# Fitting a minibinder to the helices of yqjC

The target is protein yqjC from Burkholderiaceae, or possibly one domain of it. Its site is mostly helical, with small side chains along one stretch and several basic ones along another.

Target sequence: MRRILAAATLSVLATSAFANANSDTCQQKQDKISQQIEYARAHGNTAQVRGLQTALDQTRKNCSDASLEKRRQHRITQAQAKVESREADLKKAQDKNDSPKKIASRQRKLDEAREELKRAQEPVSP

Starting minibinder, 79 residues: EDGFDFDDEYGELFKKLTEKGLIIKASLDPETEIVRLLVKKENAEEVKAIFSALNANPSIEKLNDDYYYLFFDYDDLYQ

Computed backbone of the complex, before any changes:
């Protein structure tokens, strides 16, 4: 009388690498929502079912390989704009002969923005 | 306030939820990038379920007997 619940099989994909939500495929996103809908229905939680159905519909309509790539490009574009902003801040501080401490602070913020850009450009590896 | 350059699928979702009356108001703090949703008590569980399923990890704060706030990091929708 032993059963391995579907949540346990879903957890197989939740090894440490799967905890990173931005690596989910559109199918994985839909499967997670469908599992939650089944659980909410079994417990009579109609408000939760309605919310989950809205999220599933949103995902079905808007998640595709193209939309995942668009999200990635959006993250890259935002990170690039941040780098440009930090570069401008550093240049301004240098042009005004600000203190070495202030210039170092602007450099640190630029380094952080460049690291964010690098992470946004990295592909997810299984 | 309408200065979002990425008013795509999530901007449309916020608009749809507002038109349906599921949320009263959505705002974004530009310094923290935290979204705050004002919702009626009867809609809080439904709205929480939407954004939890979209990986937003919302937290709930009771404002009063009639209204709740939901908070989440906007970037979580893009993670």
């Amino acid at each position: 009388m032993r059963r391995i619940l579907a949540a346990a099989t879903l957890s197989v994909l939740a090894t440490s690498a799967f905890a990173n939500a931005n690596s989910d495929t559109c199918q994985q996103k839909q499967d997670k929502i469908s599992q939650q809908i089944e659980y909410a229905r079994a417990h009579g939680n109609t408000a939760q079912v309605r919310g989950l159905q809205t999220a599933l519909d949103q995902t079905r309509k808007n998640c595709s390989d193209a939309s995942l790539e668009k999200r990635r490009q959006h993250r890259i574009t935002q990170a690039q704009a941040k780098v440009e902003s930090r570069e401008a801040d550093l240049k301004k501080a240098q042009d005004k002969n600000d203190s070495p401490k202030k210039i170092a602070s602007r450099q640190r913020k630029l380094d952080e923005a460049r690291e964010e850009l690098k992470r946004a450009q990295e592909p997810v590896s299984p | 306030e309408d200065g979002f350059d990425f008013d795509d699928e999530y901007g449309e979702l916020f608009k749809k939820l507002t038109e349906k009356g599921l949320i009263i108001k959505a705002s974004l703090d530009p310094e923290t990038e935290i979204v705050r949703l004002l919702v009626k008590k009867e809609n809080a569980e439904e709205v929480k379920a939407i954004f939890s399923a979209l990986n937003a990890n919302p937290s709930i704060e009771k404002l009063n007997d009639d209204y709740y706030y939901l908070f989440f990091d906007y970037d979580d929708l893009y993670q």

All structures and binding effects here are model predictions, and experiments might tell a different story. Each design mutates the parent sequence, meaning the best one so far. Residues belong to the binder unless marked as the target's.

## Helix 1 and the loop before it

What does F6→L + E9→Q do? F6 has no steady partner, while E9 forms a salt bridge with target R71, touches target N62 and makes a backbone hydrogen bond with target Q58.

Prediction: The pair is severely damaging, and no reliable binding arrangement emerges. Losing the charge opposite target R71 may contribute, though F6 could also matter.

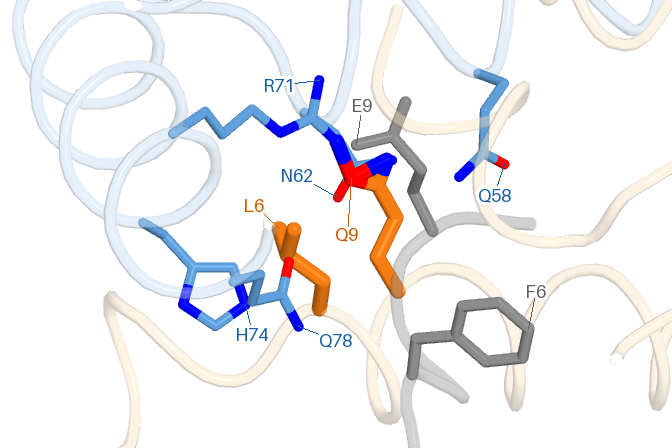
E9→Q + F6→L is shown near target Q58, N62 and R71, with old side chains gray, new ones orange and target residues blue. The close-ups each come from a single predicted structure, whose polar contacts are dashed; the text goes by what most predictions agree on, which may be fewer bonds.

How about F6→Y + S52→A, in the loop and helix 2, where neither residue steadily touches the target?

Prediction: This is tolerated, with no clear gain, so the parent sequence stays. Neither replacement engages the target, which may explain the indifference.

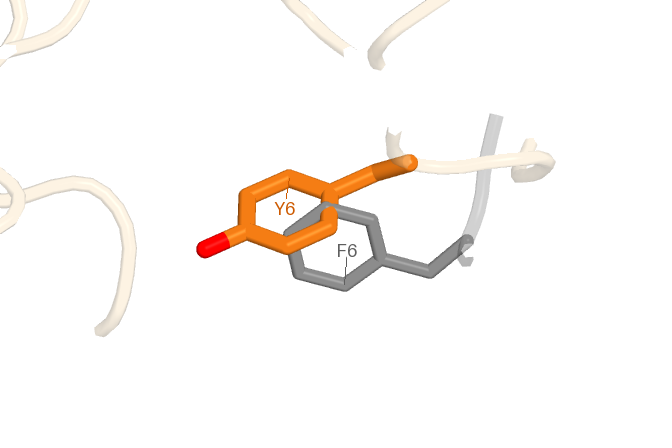
F6→Y is shown with no target residue close enough to draw.

What follows from Y10→F + D75→Y? Y10 in helix 1 rests against target R71 and hydrogen-bonds to it, while D75 in the C-terminal tail has no steady partner.

Prediction: The pair is advantageous and enters the parent sequence. F10 lies against target Q58 and R71, Y75 meets target R71 and H74, and E33 gains hydrogen bonds to target H74 and Q78. Aromatic rings plausibly suit the flat faces of arginine and histidine, though neither mutation is isolated.

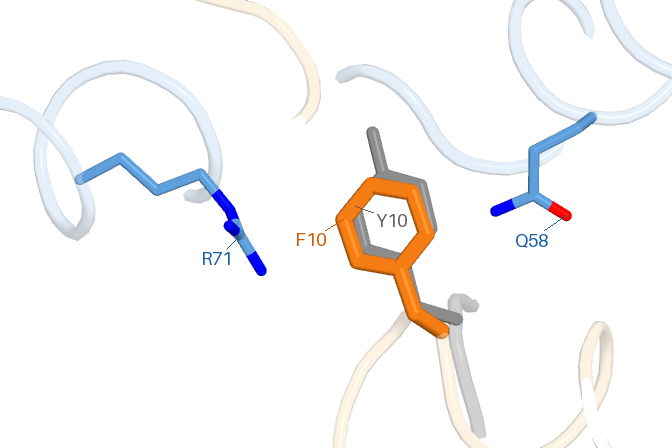
Y10→F is shown beside target Q58 and R71.

How does F10→Y + I50→L + Y74→L fare? F10 touches target Q58 and R71, I50 in helix 2 covers target G51 and T54, and Y74 meets target R71 through packing and a backbone hydrogen bond.

Prediction: The combination is damaging. The binder sits differently, with all three positions disengaged. Leucine branches differently from isoleucine and may fit the shallow surface around the glycine less well.

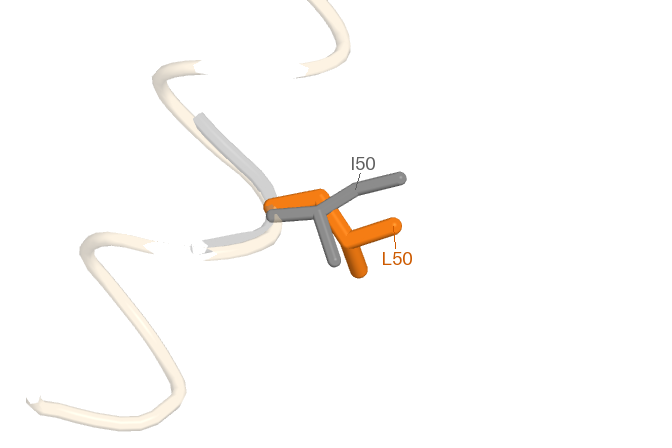
I50→L is shown with no target residue nearby.

Does D8→E + K16→S matter? D8 only grazes target K70 and R71, and K16 in helix 1 has no lasting contact.

Prediction: The mutations are tolerated but not kept. Neither new residue holds the target, and gains in the tail may offset contacts lost elsewhere.

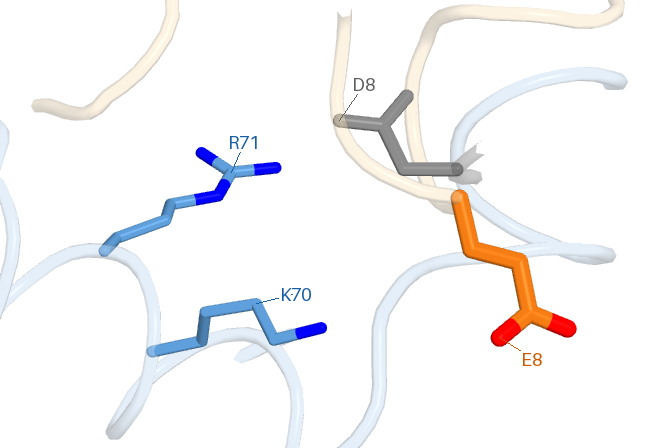
D8→E is shown with target K70 and R71.

## Helix 2 and its flanking contacts

What happens with I50→N + Y78→W? I50 covers target G51 and T54, while Y78 in the tail nestles against target K29, C63 and L68, with backbone hydrogen bonds involving the first two.

Prediction: The effect is damaging. In a rearranged complex, W78 touches and hydrogen-bonds to target H74, but N50 finds no partner. A polar amide may be a poor substitute for isoleucine's nonpolar packing.

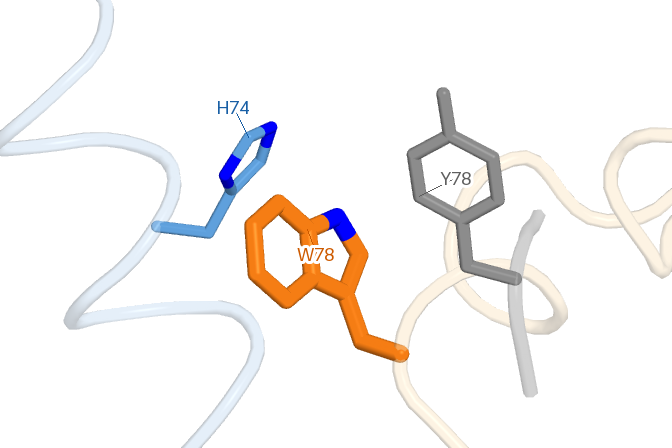
Y78→W is shown beside target H74.

And L13→D + A53→L? L13 in helix 1 leans on target Q58, and A53 in helix 2 on target I33.

Prediction: This is strongly damaging. The binder repositions and both contacts vanish. Burying a charge at position 13, crowding position 53, or both could be responsible.

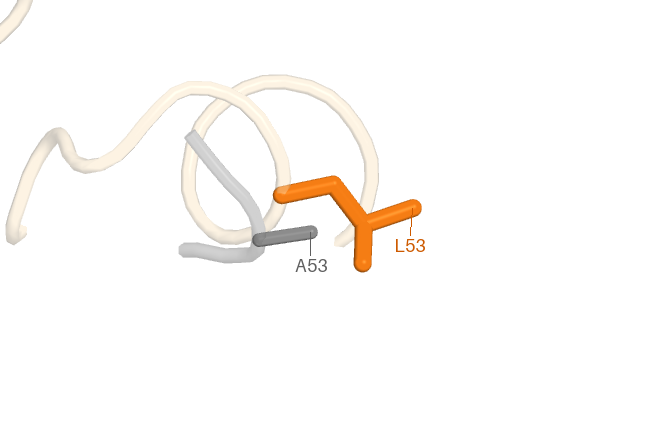
A53→L is shown with no target residue in range.

What of L13→H + L54→I, given that both leucines touch target Q58 and L54 also meets target A55?

Prediction: The pair is damaging. The binder docks differently, and neither replacement keeps a steady contact. Leucine's particular shape may matter here, since isoleucine is similarly hydrophobic, but histidine alone could account for the loss.

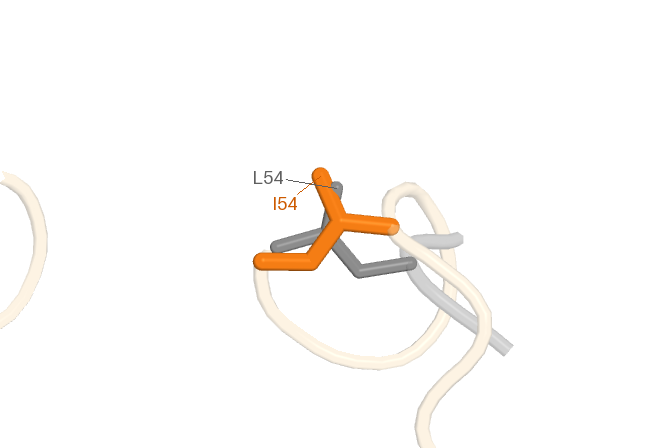
L54→I is shown without any neighbouring target residue.

How does the complex respond to L54→Y + Y74→R? L54 sits against target A55 and Q58, and Y74 against target R71.

Prediction: Together they are damaging. In the altered arrangement, Y54 is disengaged and binder R74 lies near target R75. Repulsion between the arginines and tyrosine's extra bulk are both plausible causes.

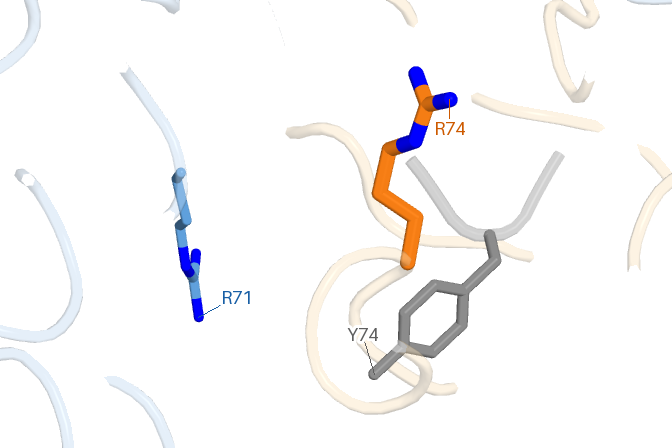
Y74→R is shown with target R71.

## The acidic loop

What comes of E9→L + L17→I + L77→I? E9 pairs with target R71 and hydrogen-bonds to target Q58 and S67. L17 in helix 1 and L77 in the tail merely brush target T54 and R71, respectively.

Prediction: The trio is damaging. The binder settles differently, with L9 skimming target Q78 and neither isoleucine engaged. Leucine cannot form a salt bridge, so the loop probably loses an anchor.

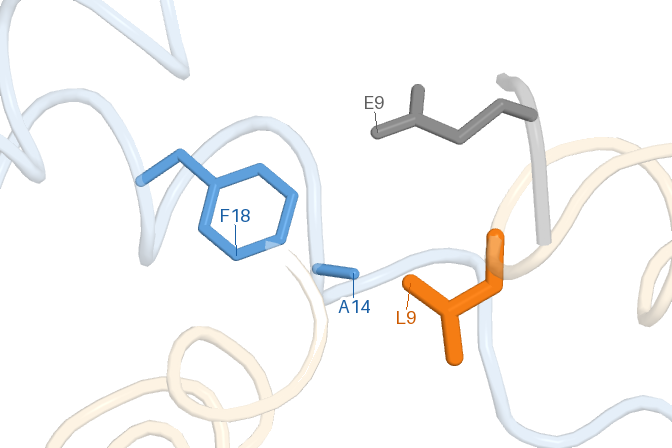
E9→L is shown with target A14 and F18.

Where does D8→E + N55→G lead? Both loop residues make only glancing contact, D8 with target K70 and R71, and N55 with target K29.

Prediction: The design is tolerated, leaving the parent sequence unchanged. The longer E8 forms a salt bridge with target K70, while G55 has no partner. F10 loses its packing, which may cancel the gain.

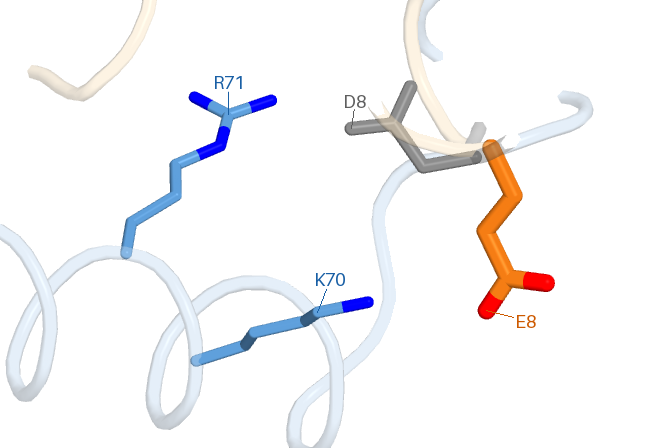
D8→E is shown near target K70 and R71.

What about E9→Y + E45→D? E9 bonds with target Q58, S67 and R71, while E45 in helix 2 hydrogen-bonds to target N45 and rests on target A47.

Prediction: The result is severely damaging. The binder shifts, Y9 lies against target N62 and R71 without a salt bridge, and D45 scarcely reaches target A47. Lost charge at one position and lost reach at the other likely combine.

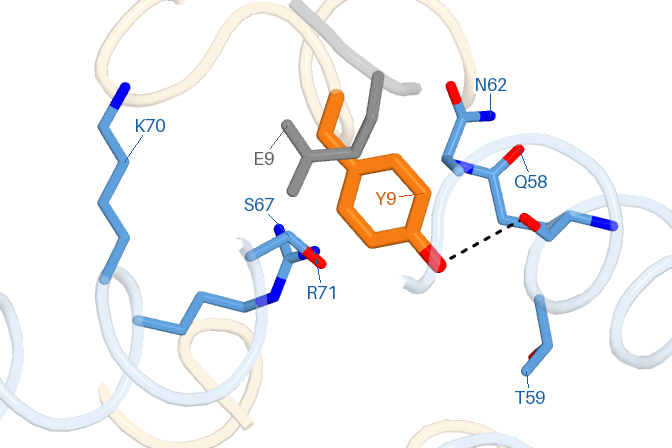
E9→Y is shown among target residues including Q58, N62, S67 and R71.

## The tail and the target's basic stretch

How does E33→D + N55→G + Y78→F turn out? E33 in strand 2 hydrogen-bonds to target H74 and Q78, N55 grazes target K29, and Y78 contacts target K29, C63 and L68.

Prediction: The set is advantageous, and all three mutations join the parent sequence. D33 keeps the bond to target Q78, and G55 is free. F78 lies against target R71 and H74 with a backbone hydrogen bond to target R75, while Q79 gains backbone bonds to target K29 and R71. Dropping the hydroxyl may favor this placement of the ring, but the credit cannot be separated.

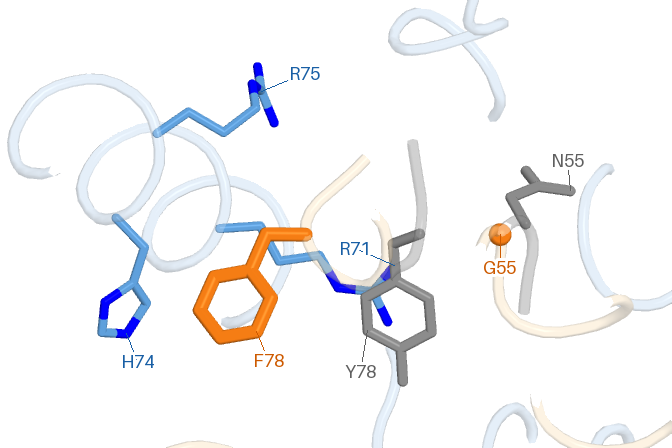
Y78→F + N55→G is shown with target R71, H74 and R75.

What does F78→Q + Q79→T bring? F78 contacts target R71, H74 and R75, and Q79 makes backbone bonds with target K29 and R71.

Prediction: This pair is damaging. Binder Q78 hydrogen-bonds to target K29, and T79 meets target Q58, N62, C63 and S67. These contacts apparently fail to repay the loss of the ring and of E9's salt bridge.

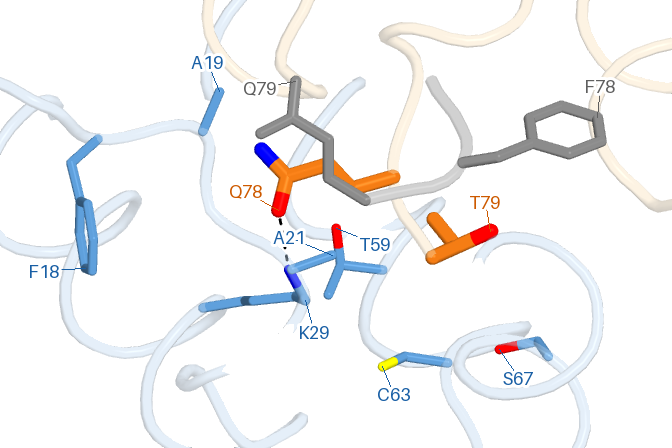
Q79→T + F78→Q is shown with target residues including K29, T59, C63 and S67.

Does E45→Q + L77→D make a difference? E45 contacts target N45 and A47, while L77 lightly touches target R71.

Prediction: It is strongly damaging. Q45 keeps the same partners and D77 has none, so the local contacts do not explain the size of the effect. An indirect disturbance is possible, since E9 loses its salt bridge and F78 lets go of target H74 and R75.

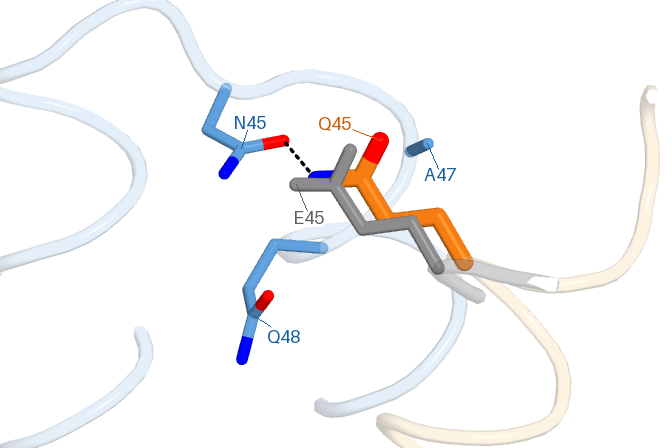
E45→Q is shown beside target N45, A47 and Q48.

What results from D33→M + Y75→D + F78→Y? D33 bonds to target Q78, Y75 covers target H74 and Q78, and F78 lies against target R71 and H74.

Prediction: These mutations are damaging. M33 only skims target H74 and Q78, D75 hydrogen-bonds to both, and Y78 moves toward target K29, C63 and L68. E9's salt bridge disappears too. The new polar bonds may be worth less than the aromatic packing they replace.

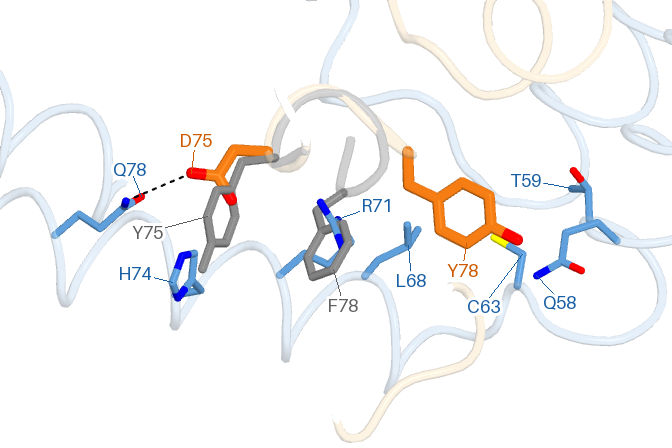
F78→Y + Y75→D is shown with target residues including C63, L68, R71, H74 and Q78.

How does E9→D + K16→E + L17→V compare? E9 bonds with target Q58 and R71, K16 has no steady partner, and L17 brushes target T54.

Prediction: The combination is damaging. D9 keeps both partners and adds a salt bridge to target K70, while E16 and V17 stay disengaged. However, Y75 and F78 lose packing, which may outweigh the extra charge pair.

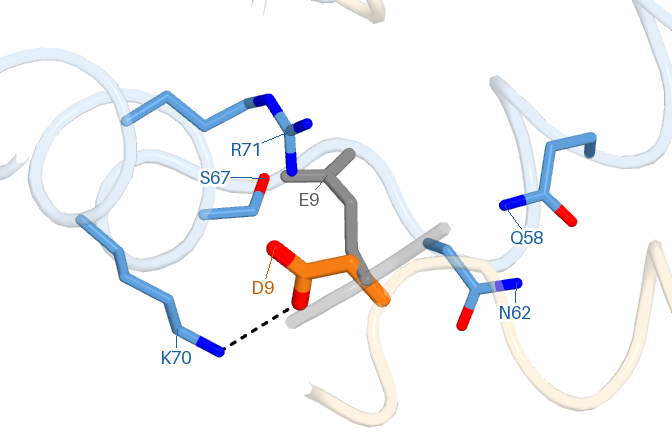
E9→D is shown near target residues including Q58, K70 and R71.

## The whole interface

The best design carries Y10→F + E33→D + N55→G + D75→Y + Y78→F, a set predicted to be highly advantageous over the start.

Final sequence: EDGFDFDDEFGELFKKLTEKGLIIKASLDPETDIVRLLVKKENAEEVKAIFSALGANPSIEKLNDDYYYLFFDYYDLFQ

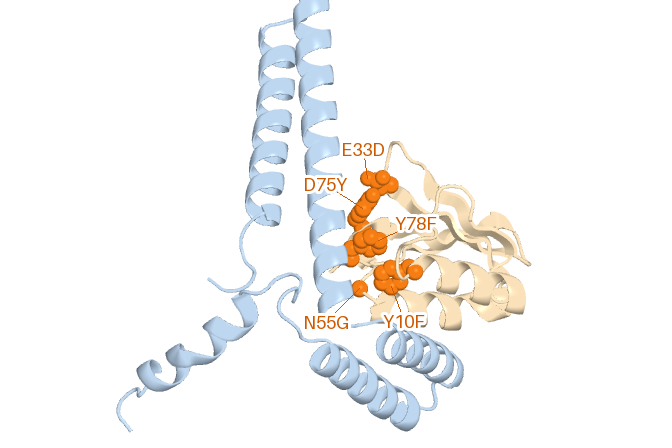
The final complex is shown with the target pale blue, the binder pale orange and the side chains that differ from the start as orange spheres.

The predictions favor closely fitted nonpolar side chains on the binder's helices: A49 and I50 over target G51, A53 against target I33, and L13 and L54 around target Q58. Acids flank this patch, with E9 opposite target R71, E45 at target N45, E46 at target R50 and D33 at target Q78. In the tail, the preference is for aromatic Y75 and F78 around target H74.

The predictions argue against replacing E9, even with aspartate, against changing the shape or polarity of the nonpolar patch, and against trading tail rings for polar or charged residues. Because the mutations come in groups, these preferences are inferences, and A49 and E46 are never varied.